# Reading a charged, loop-rich site on magnesium-dependent phosphatase 1

What does it take to hold a surface where acids, arginines and greasy patches lie side by side? The target is magnesium-dependent phosphatase 1, and the binder is an 86-residue minibinder that meets it with helices 1 and 3. The target's site is mostly loops. Asp22 and Glu73 are negative, while Arg40, Arg70, Arg106 and Arg126 are positive. Between them lie Ile74, Tyr96 and Pro97, which offer nonpolar or aromatic surface. A binder has to match each charge and still cover the greasy parts.

The complexes here are predicted structures, and the binding outcomes are computed from them; nothing is measured.

Target sequence: MAPLPKLAVFDLDYTLWPFWVDTHVDPPFHKSSDGTVRDRRGQNIRLYPEVPEVLERLRSLGVPVAAASRTGEIEGANQLLELFDLVKYFGHREIYPGSKVAHFERLHHKTGVPFSQMVFFDDEERNIIDVGKLGVSCIHVQNGMNLQTLTQGLETFAKAQAGR

Starting binder, the first parent sequence: SEEERQERIRRRQAKYEALGKFLREMFLREQREAHGGPSPEAQALFERFIERMQALVRDNPDLPNSELKQRVHDLYEDFAAKLAAL

In silico complex, binder last:
């Protein structure tokens, strides 16, 4: 069995859902009678389709999961995680403005997991570069999370472990 | 309409006030853990950041959300850098 990370960390915007929660939508959100999640103006809010399966795969592998987001729409982001029934997957949620280096330093402090034992999925190259300098295995997500991207990310992590 | 514009402005102001409250709680917690509480210099830096953020939101009611977001992030990063230099 290839080595698994001790923590998998996910961006939110354009990683779990295809929008910026502080820009493209109008919180607060709610779940309609038809089961859809909507913003205050009635806009239908969706995850990338495979996101729940990605998170469930990590849970079944015993890999803890955290969120790291630079959004200032903190309550809205957390509300979406609740409405999509994703909170159960996240042991830690670091959601607030600033460089993601700060988010990762807090995750390291809270979990004790070394940066070299973390894998990180984010759609923004800036975050990939900044967090990668800490020694985290970083995956640039281009079309949102899916099982293929997860598999590739776990393989990238395992290869990085072999070269250490 | 002007009513929709004023509602958008009010909601935006409330959002950034809530953000300010969250960031204050985070700042105080971290200063307590690292230093036993904020120094007067650290406190002054934080209050200046809050004042600048509030002024930015108040004084730019028609700035697009993405631009306001970026400017607030820049102010926070400037504060964080100055705090780290203490």
């Amino acid at each position: 069995m290839a080595p698994l990370p001790k923590l998998a960390v996910f961006d939110l915007d354009y990683t779990l859902w295809p929008f910026w929660v502080d820009t493209h939508v109008d919180p607060p959100f709610h779940k309609s009678s038809d089961g859809t999640v909507r913003d205050r103006r009635g806009q239908n809010i969706r995850l990338y389709p495979e996101v729940p399966e990605v998170l469930e795969r990590l849970r079944s592998l015993g890999v803890p999961v955290a969120a790291a987001s630079r959004t200032g729409e903190i309550e809205g982001a957390n509300q979406l995680l609740e409405l999509f029934d994703l909170v159960k997957y996240f042991g830690h949620r670091e959601i607030y403005p600033g460089s993601k280096v700060a988010h990762f330093e807090r995750l390291h402090h809270k979990t004790g997991v070394p940066f070299s034992q973390m894998v990180f999925f984010d759609d923004e190259e800036r975050n990939i570069i900044d967090v990668g300098k800490l020694g985290v295995s970083c995956i640039h997500v281009q079309n949102g999370m899916n099982l293929q991207t997860l598999t590739q990310g776990l393989e990238t992590f395992a290869k990085a472990q072999a070269g250490r | 309409s002007e009513e929709e514009r004023q509602e958008r402005i009010r909601r935006r102001q409330a959002k950034y006030e809530a953000l300010g409250k969250f960031l204050r709680e985070m700042f105080l917690r971290e200063q307590r853990e690292a230093h036993g509480g904020p120094s007067p210099e650290a406190q002054a830096l934080f209050e200046r950041f809050i004042e600048r953020m509030q002024a930015l939101v108040r004084d730019n009611p028609d700035l697009p959300n993405s631009e306001l977001k970026q400017r607030v992030h820049d102010l926070y990063e400037d504060f964080a850098a100055k705090l780290a230099a203490l």

Each candidate below changes the parent sequence of the moment, and replaces it only if predicted to bind better.

## 1. E33K on helix 1

How does binding shift, if at all, with the E33K variant? The binder's Glu33 has no steady contact with the target. The substitution reverses its charge.

Predicted binding shifts downward, so the parent sequence stays. The candidate's modelled pose is not trustworthy enough to read contacts from. Glu33 touched nothing steadily, so the contacts don't explain the loss; a new positive charge near an arginine-rich surface may contribute.

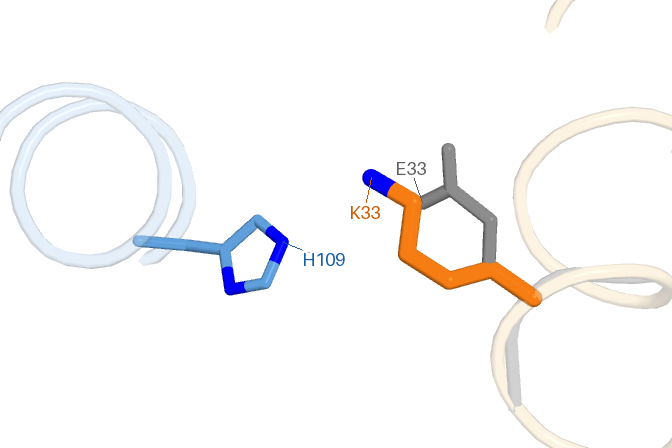
E33K laid onto the earlier design's pose, with the old side chain gray, the new one orange and the target's His109 blue. The close-ups each come from a single predicted structure, whose polar contacts are dashed; the description keeps to bonds found in a majority of the models.

## 2. M26F on helix 1

Is M26F harmful or helpful to the complex? The binder's Met26 lies against the target's Tyr96 and Arg106, and the substitution swaps a flexible nonpolar chain for an aromatic ring.

Harmful, by prediction, and the parent sequence is kept. No reliable placement emerges for Phe26. Both residues are nonpolar, so the stiffer, bulkier ring is perhaps what fits poorly.

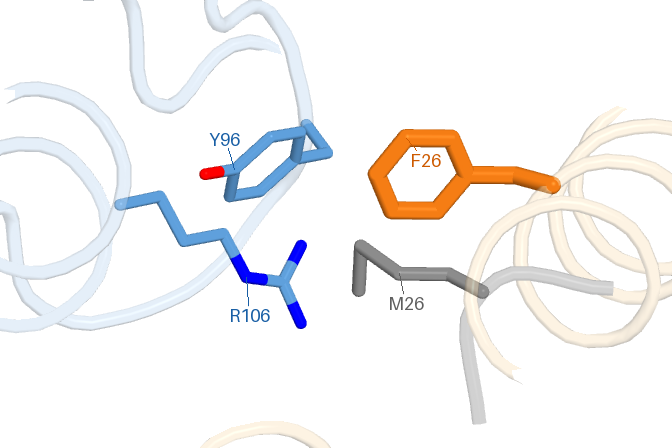
Close-up of M26F with the target's Tyr96 and Arg106.

## 3. M26Q on helix 1

What happens to binding if we go with M26Q instead? The same contacts with Tyr96 and Arg106 are at stake, now with a polar side chain of similar length.

Binding is expected to get weaker, and the parent sequence stands. Again the model gives no dependable pose. Glutamine keeps much of methionine's length but not its nonpolar character, which probably matters beside Tyr96.

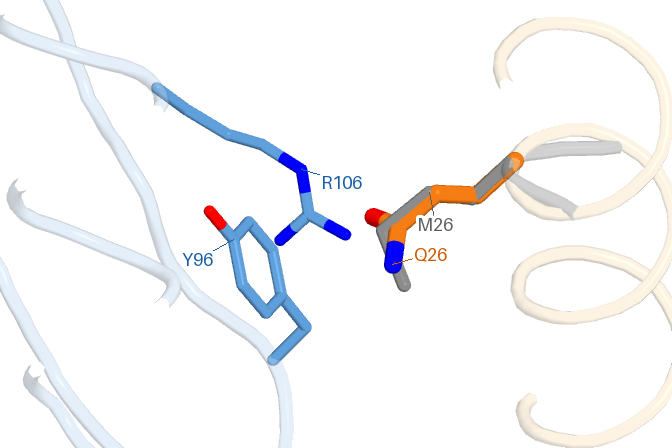
M26Q laid onto the earlier design's pose, with the target's Tyr96 and Arg106.

## 4. H73N on helix 3

Could binding shift with the H73N variant? The binder's His73 side chain hydrogen-bonds to the backbone of the target's Arg70 and rests on Arg70 and Pro97.

It shifts strongly upward in the prediction, and this candidate becomes the parent sequence. The Asn73 side chain now hydrogen-bonds to the backbone of Gly98, and the binder's Glu77 also comes to rest on Gly98. A smaller polar group may suit this tight loop better than an aromatic ring.

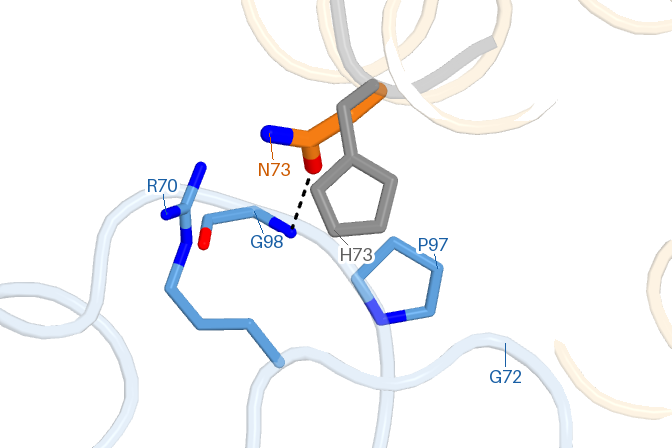
Close-up of H73N with the target's Arg70, Gly72, Pro97 and Gly98.

## 5. M26K on helix 1

Is M26K harmful or helpful to the complex? In the current parent sequence, Met26 rests on the target's Tyr96. Lysine is long enough to do the same, but carries a positive charge.

Harmful, the model predicts, so the parent sequence is unchanged. Lys26 does still touch Tyr96, and the binder's Glu33 gains a salt bridge with Arg106. Even so, a charge in a nonpolar contact near an arginine is a likely cost.

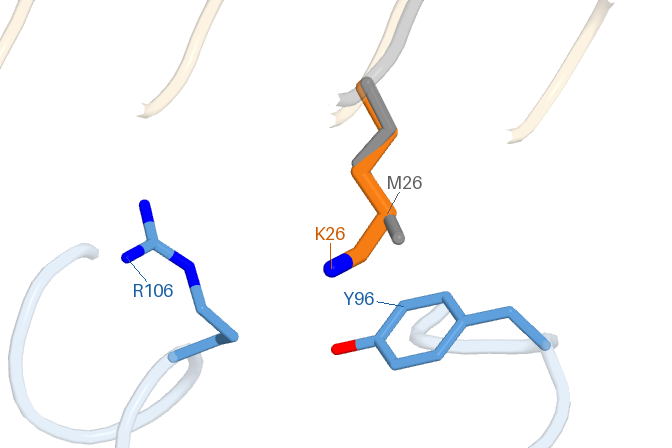
Close-up of M26K with the target's Tyr96 and Arg106.

## 6. R11L on helix 1

What happens to binding if we go with R11L? The binder's Arg11 leans on the target's Arg40 although both are positive. Leucine removes that clash of like charges.

Binding is predicted to get weaker, and the parent sequence remains. Leu11 still packs against Arg40, and the binder's Asn65 gains contact with Thr23. The listed contacts don't explain the loss.

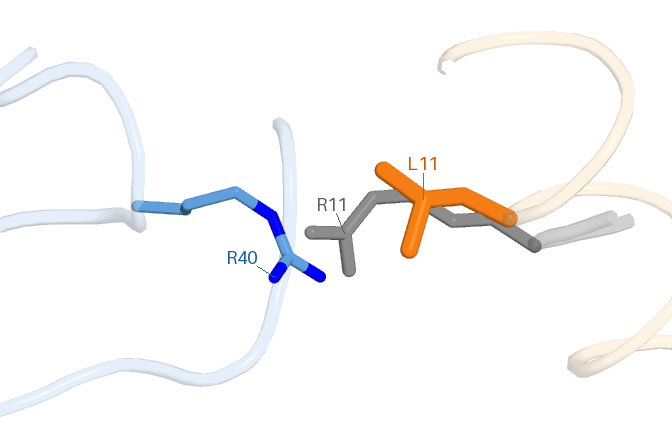
Close-up of R11L with the target's Arg40.

## 7. Y76D on helix 3

How might binding shift with the Y76D variant? The binder's Tyr76 covers the target's Pro97 and Gly98, and the substitution puts a short, negatively charged side chain there.

The predicted shift is sharply downward, and the candidate is dropped. Its pose is too uncertain to list contacts. A small charged group is probably a poor replacement for a large one on this largely nonpolar patch.

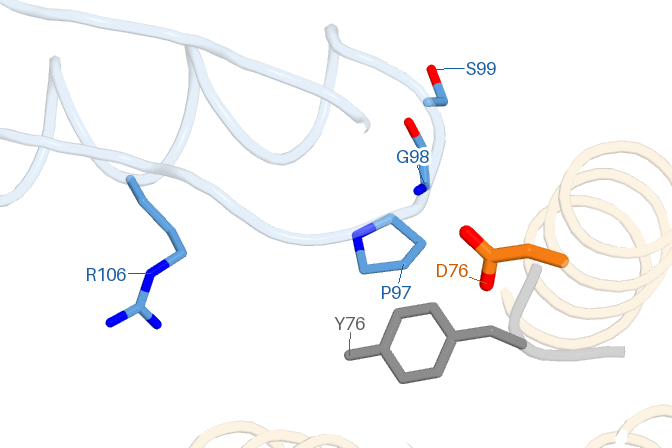
Close-up of Y76D with the target's Pro97, Gly98, Ser99 and Arg106.

## 8. Y76M on helix 3

Is Y76M harmful or helpful to the complex? Tyr76 again starts against Pro97 and Gly98, but this time its replacement is nonpolar and flexible.

Helpful, according to the prediction, and the candidate becomes the parent sequence. Met76 keeps both contacts, while the binder's Asn73 now also packs on Pro97. An unbranched nonpolar chain may settle more easily on this surface than a ring.

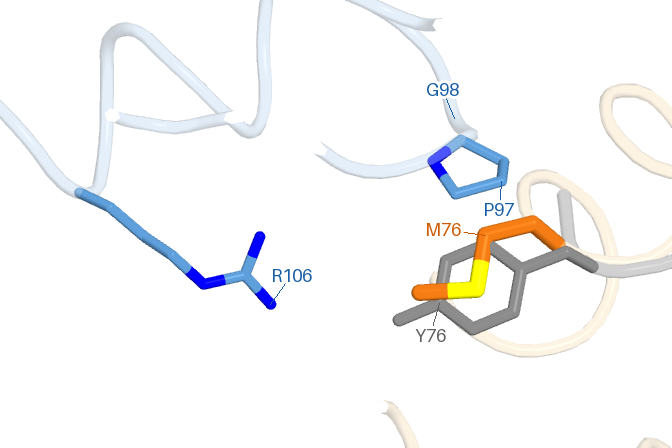
Close-up of Y76M with the target's Pro97, Gly98 and Arg106.

## 9. K15R on helix 1

What happens to binding if we go with K15R? The binder's Lys15 forms a salt bridge with the target's Glu73, and arginine keeps the positive charge.

Nothing much, by prediction: binding is roughly unchanged, and the parent sequence is retained. Arg15 keeps the salt bridge, packs on Asp22 and Glu73, and its side chain hydrogen-bonds to the backbone of Asp22. Preserving the charge is probably what holds binding level; the extra contacts bring no clear gain.

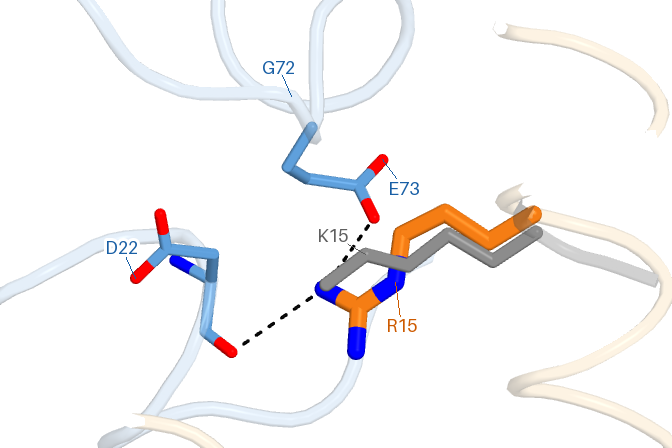
Close-up of K15R with the target's Asp22, Gly72 and Glu73.

## 10. F22Q on helix 1

Would the F22Q variant shift binding at all? The binder's Phe22 packs against the target's Ile74 and Tyr96, and the substitution replaces its ring with a polar chain.

Binding is predicted to shift downward, leaving the parent sequence in place. Gln22 still reaches Ile74 but no longer Tyr96. Losing nonpolar, aromatic surface here is the likely reason.

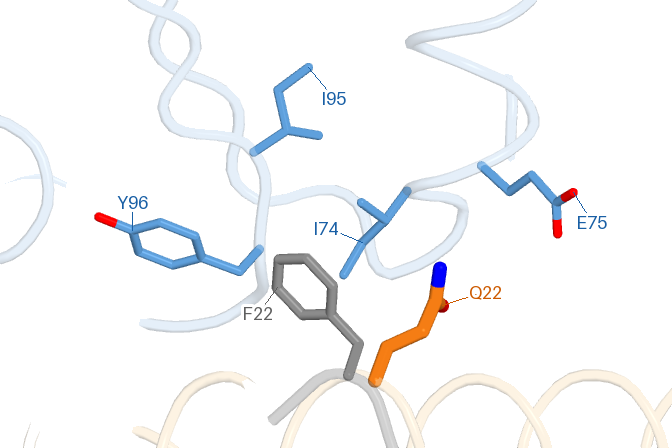
Close-up of F22Q with the target's Ile74, Glu75, Ile95 and Tyr96.

## 11. K15Y on helix 1

Is K15Y harmful or helpful to the complex? Lys15 still pairs with the target's Glu73, and tyrosine would replace its charge with a ring.

Very harmful, the prediction says, and the parent sequence is kept. Tyr15 has no pose worth trusting. Tyrosine cannot offer the positive charge that both lysine and arginine bring to Glu73, which plausibly accounts for the drop.

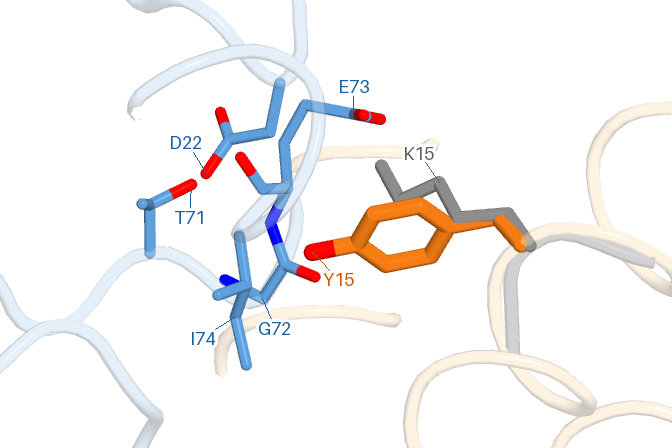
K15Y laid onto the earlier design's pose, with the target's Asp22, Thr71, Gly72, Glu73 and Ile74.

## 12. K69A on helix 3

What happens to binding if we go with K69A? The binder's Lys69 packs on the target's Asp22 and forms a salt bridge with it. Alanine gives that up.

Binding is predicted to improve, and this candidate is the new parent sequence. Ala69 makes only marginal contact with Asp22. Elsewhere, the binder's Ser66 packs on Trp20, and the Asn73 side chain hydrogen-bonds to the backbone of Arg70. The smaller residue may allow these contacts, though that is not certain.

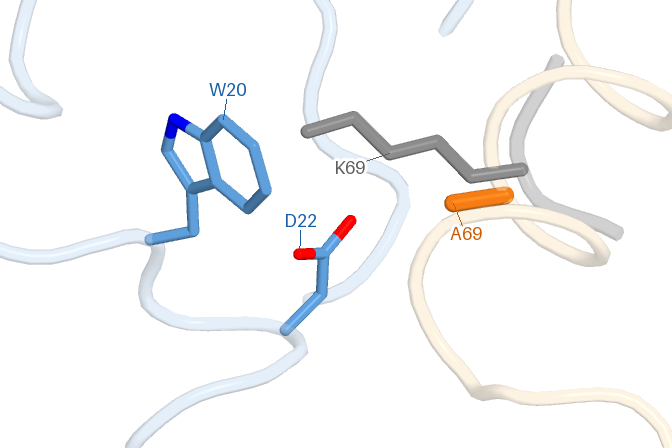
Close-up of K69A with the target's Trp20 and Asp22.

## 13. E77D on helix 3

How does binding shift, if at all, with the E77D variant? The binder's Glu77 makes salt bridges with the target's Arg70 and Arg126 and packs on Gly98 and Ser99. Aspartate has the same charge on a shorter chain.

The shift is downward in the prediction, and the parent sequence stays. Asp77 keeps Arg70 and hydrogen-bonds through its side chain to the backbone of Ser99, but loses Arg126. The binder's Arg11 also loses a hydrogen bond to the backbone of Pro27. Shorter reach is the likely problem.

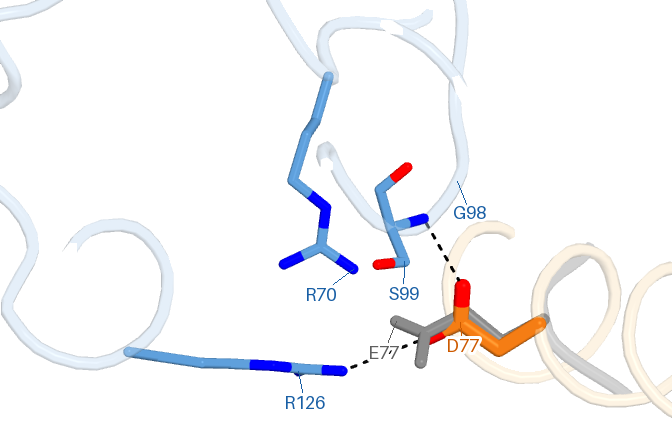
Close-up of E77D with the target's Arg70, Gly98, Ser99 and Arg126.

## 14. F22Q on helix 1, with Ala69 in the parent

Is F22Q harmful or helpful now that the parent sequence carries Ala69? Phe22 still packs on the target's Ile74 and Tyr96.

Harmful once more, by prediction, so nothing is carried forward. Gln22 keeps Ile74 and loses Tyr96, and Arg11 loses its hydrogen bond to the backbone of Pro27. The polar side chain again seems a poor match.

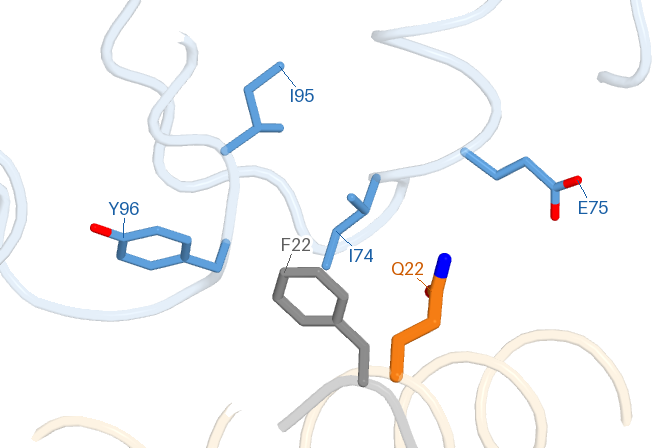
Close-up of F22Q with the target's Ile74, Glu75, Ile95 and Tyr96.

## 15. A18R on helix 1

What happens to binding if we go with A18R? The binder's Ala18 has no steady contact with the target, so a long positive chain might find something new.

Nothing really: predicted binding is about the same, and the parent sequence remains. Arg18 does form a salt bridge with the target's Glu75, but this extra pairing apparently adds little overall.

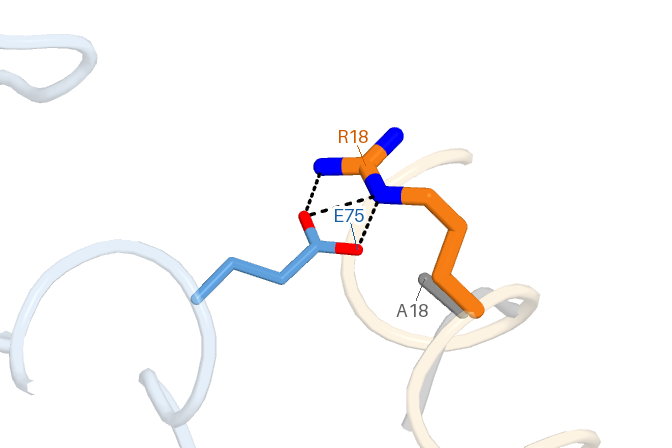
Close-up of A18R with the target's Glu75.

## 16. E17Q on helix 1

Can the E17Q variant shift binding? The binder's Glu17 makes no steady contact with the target, and the substitution removes its negative charge.

Binding isn't predicted to shift noticeably, and the parent sequence is kept. Gln17 makes no steady contact either, which fits the flat result.

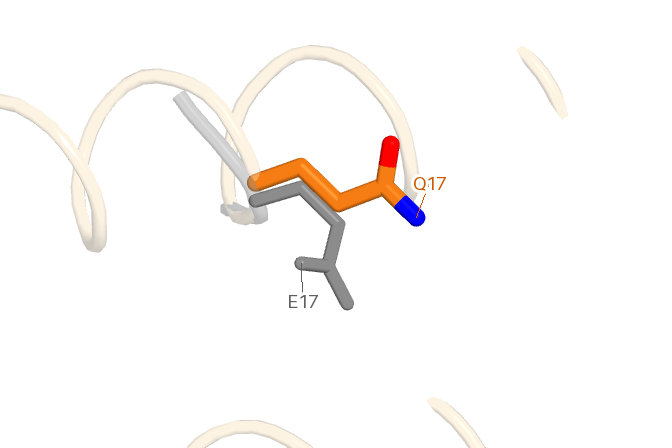
Close-up of E17Q, where no target residue is close enough to be drawn.

## 17. E30V on helix 1

Is E30V harmful or helpful to the complex? The binder's Glu30 packs on the target's Arg106 and forms a salt bridge with it. Valine is shorter and uncharged.

Harmful, in the model's estimate, and the parent sequence stands. Val30 only grazes Arg106, and the lost charge pairing is the likely cause.

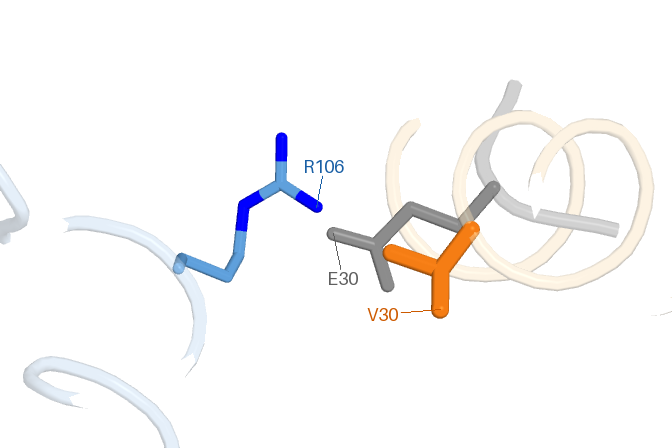
Close-up of E30V with the target's Arg106.

## 18. K15F on helix 1

What happens to binding if we go with K15F? Lys15's salt bridge with the target's Glu73 is at stake again, this time against a purely nonpolar ring.

Binding is predicted to become much weaker, and the parent sequence is unchanged. Phe15 has no dependable pose. Like tyrosine, it brings no positive charge to Glu73.

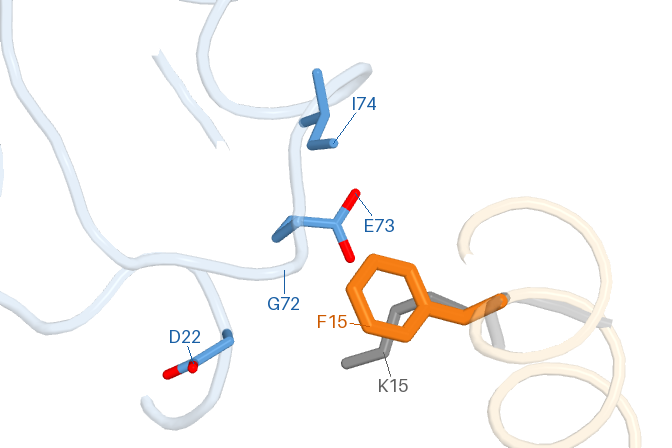
K15F laid onto the earlier design's pose, with the target's Asp22, Gly72, Glu73 and Ile74.

## Where does the binder end up?

The best candidate carries H73N, Y76M and K69A, and is predicted to bind far better than the starting design.

Final binder sequence: SEEERQERIRRRQAKYEALGKFLREMFLREQREAHGGPSPEAQALFERFIERMQALVRDNPDLPNSELAQRVNDLMEDFAAKLAAL

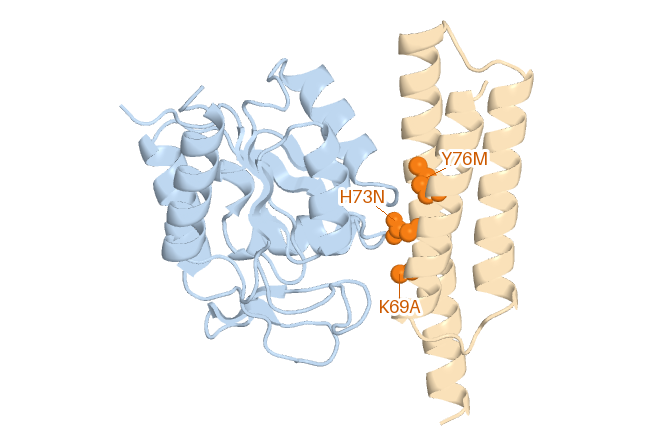
The whole final complex, target pale blue and binder pale orange, with the side chains that differ from the start as orange spheres.

## What does this target want from a binder?

On helix 1, the predictions favor a positive side chain at position 15, facing the target's Glu73: lysine and arginine come out about equal, while both aromatic rings fare far worse. They favor phenylalanine at 22, against Ile74 and Tyr96, and methionine at 26, where aromatic, polar and charged replacements all lose. Glutamate at 30 suits Arg106 better than valine does. Arginine at 11 is favored over leucine, for reasons the contacts leave open.

On helix 3, the predictions favor a compact polar asparagine at 73, near Arg70, Pro97 and Gly98, and a flexible nonpolar methionine at 76, where aspartate is strongly disfavored. Glutamate at 77 is preferred to the shorter aspartate, probably because it reaches both Arg70 and Arg126. Alanine at 69 beats lysine despite giving up a salt bridge, so a charge pair is not always worth keeping.

What the predictions advise against is removing the charges that face Glu73 and Arg106, or placing polar or charged groups on the greasy patches. New charges at the edge need not pay either: A18R gains a salt bridge and no clear benefit, and E33K is predicted to hurt.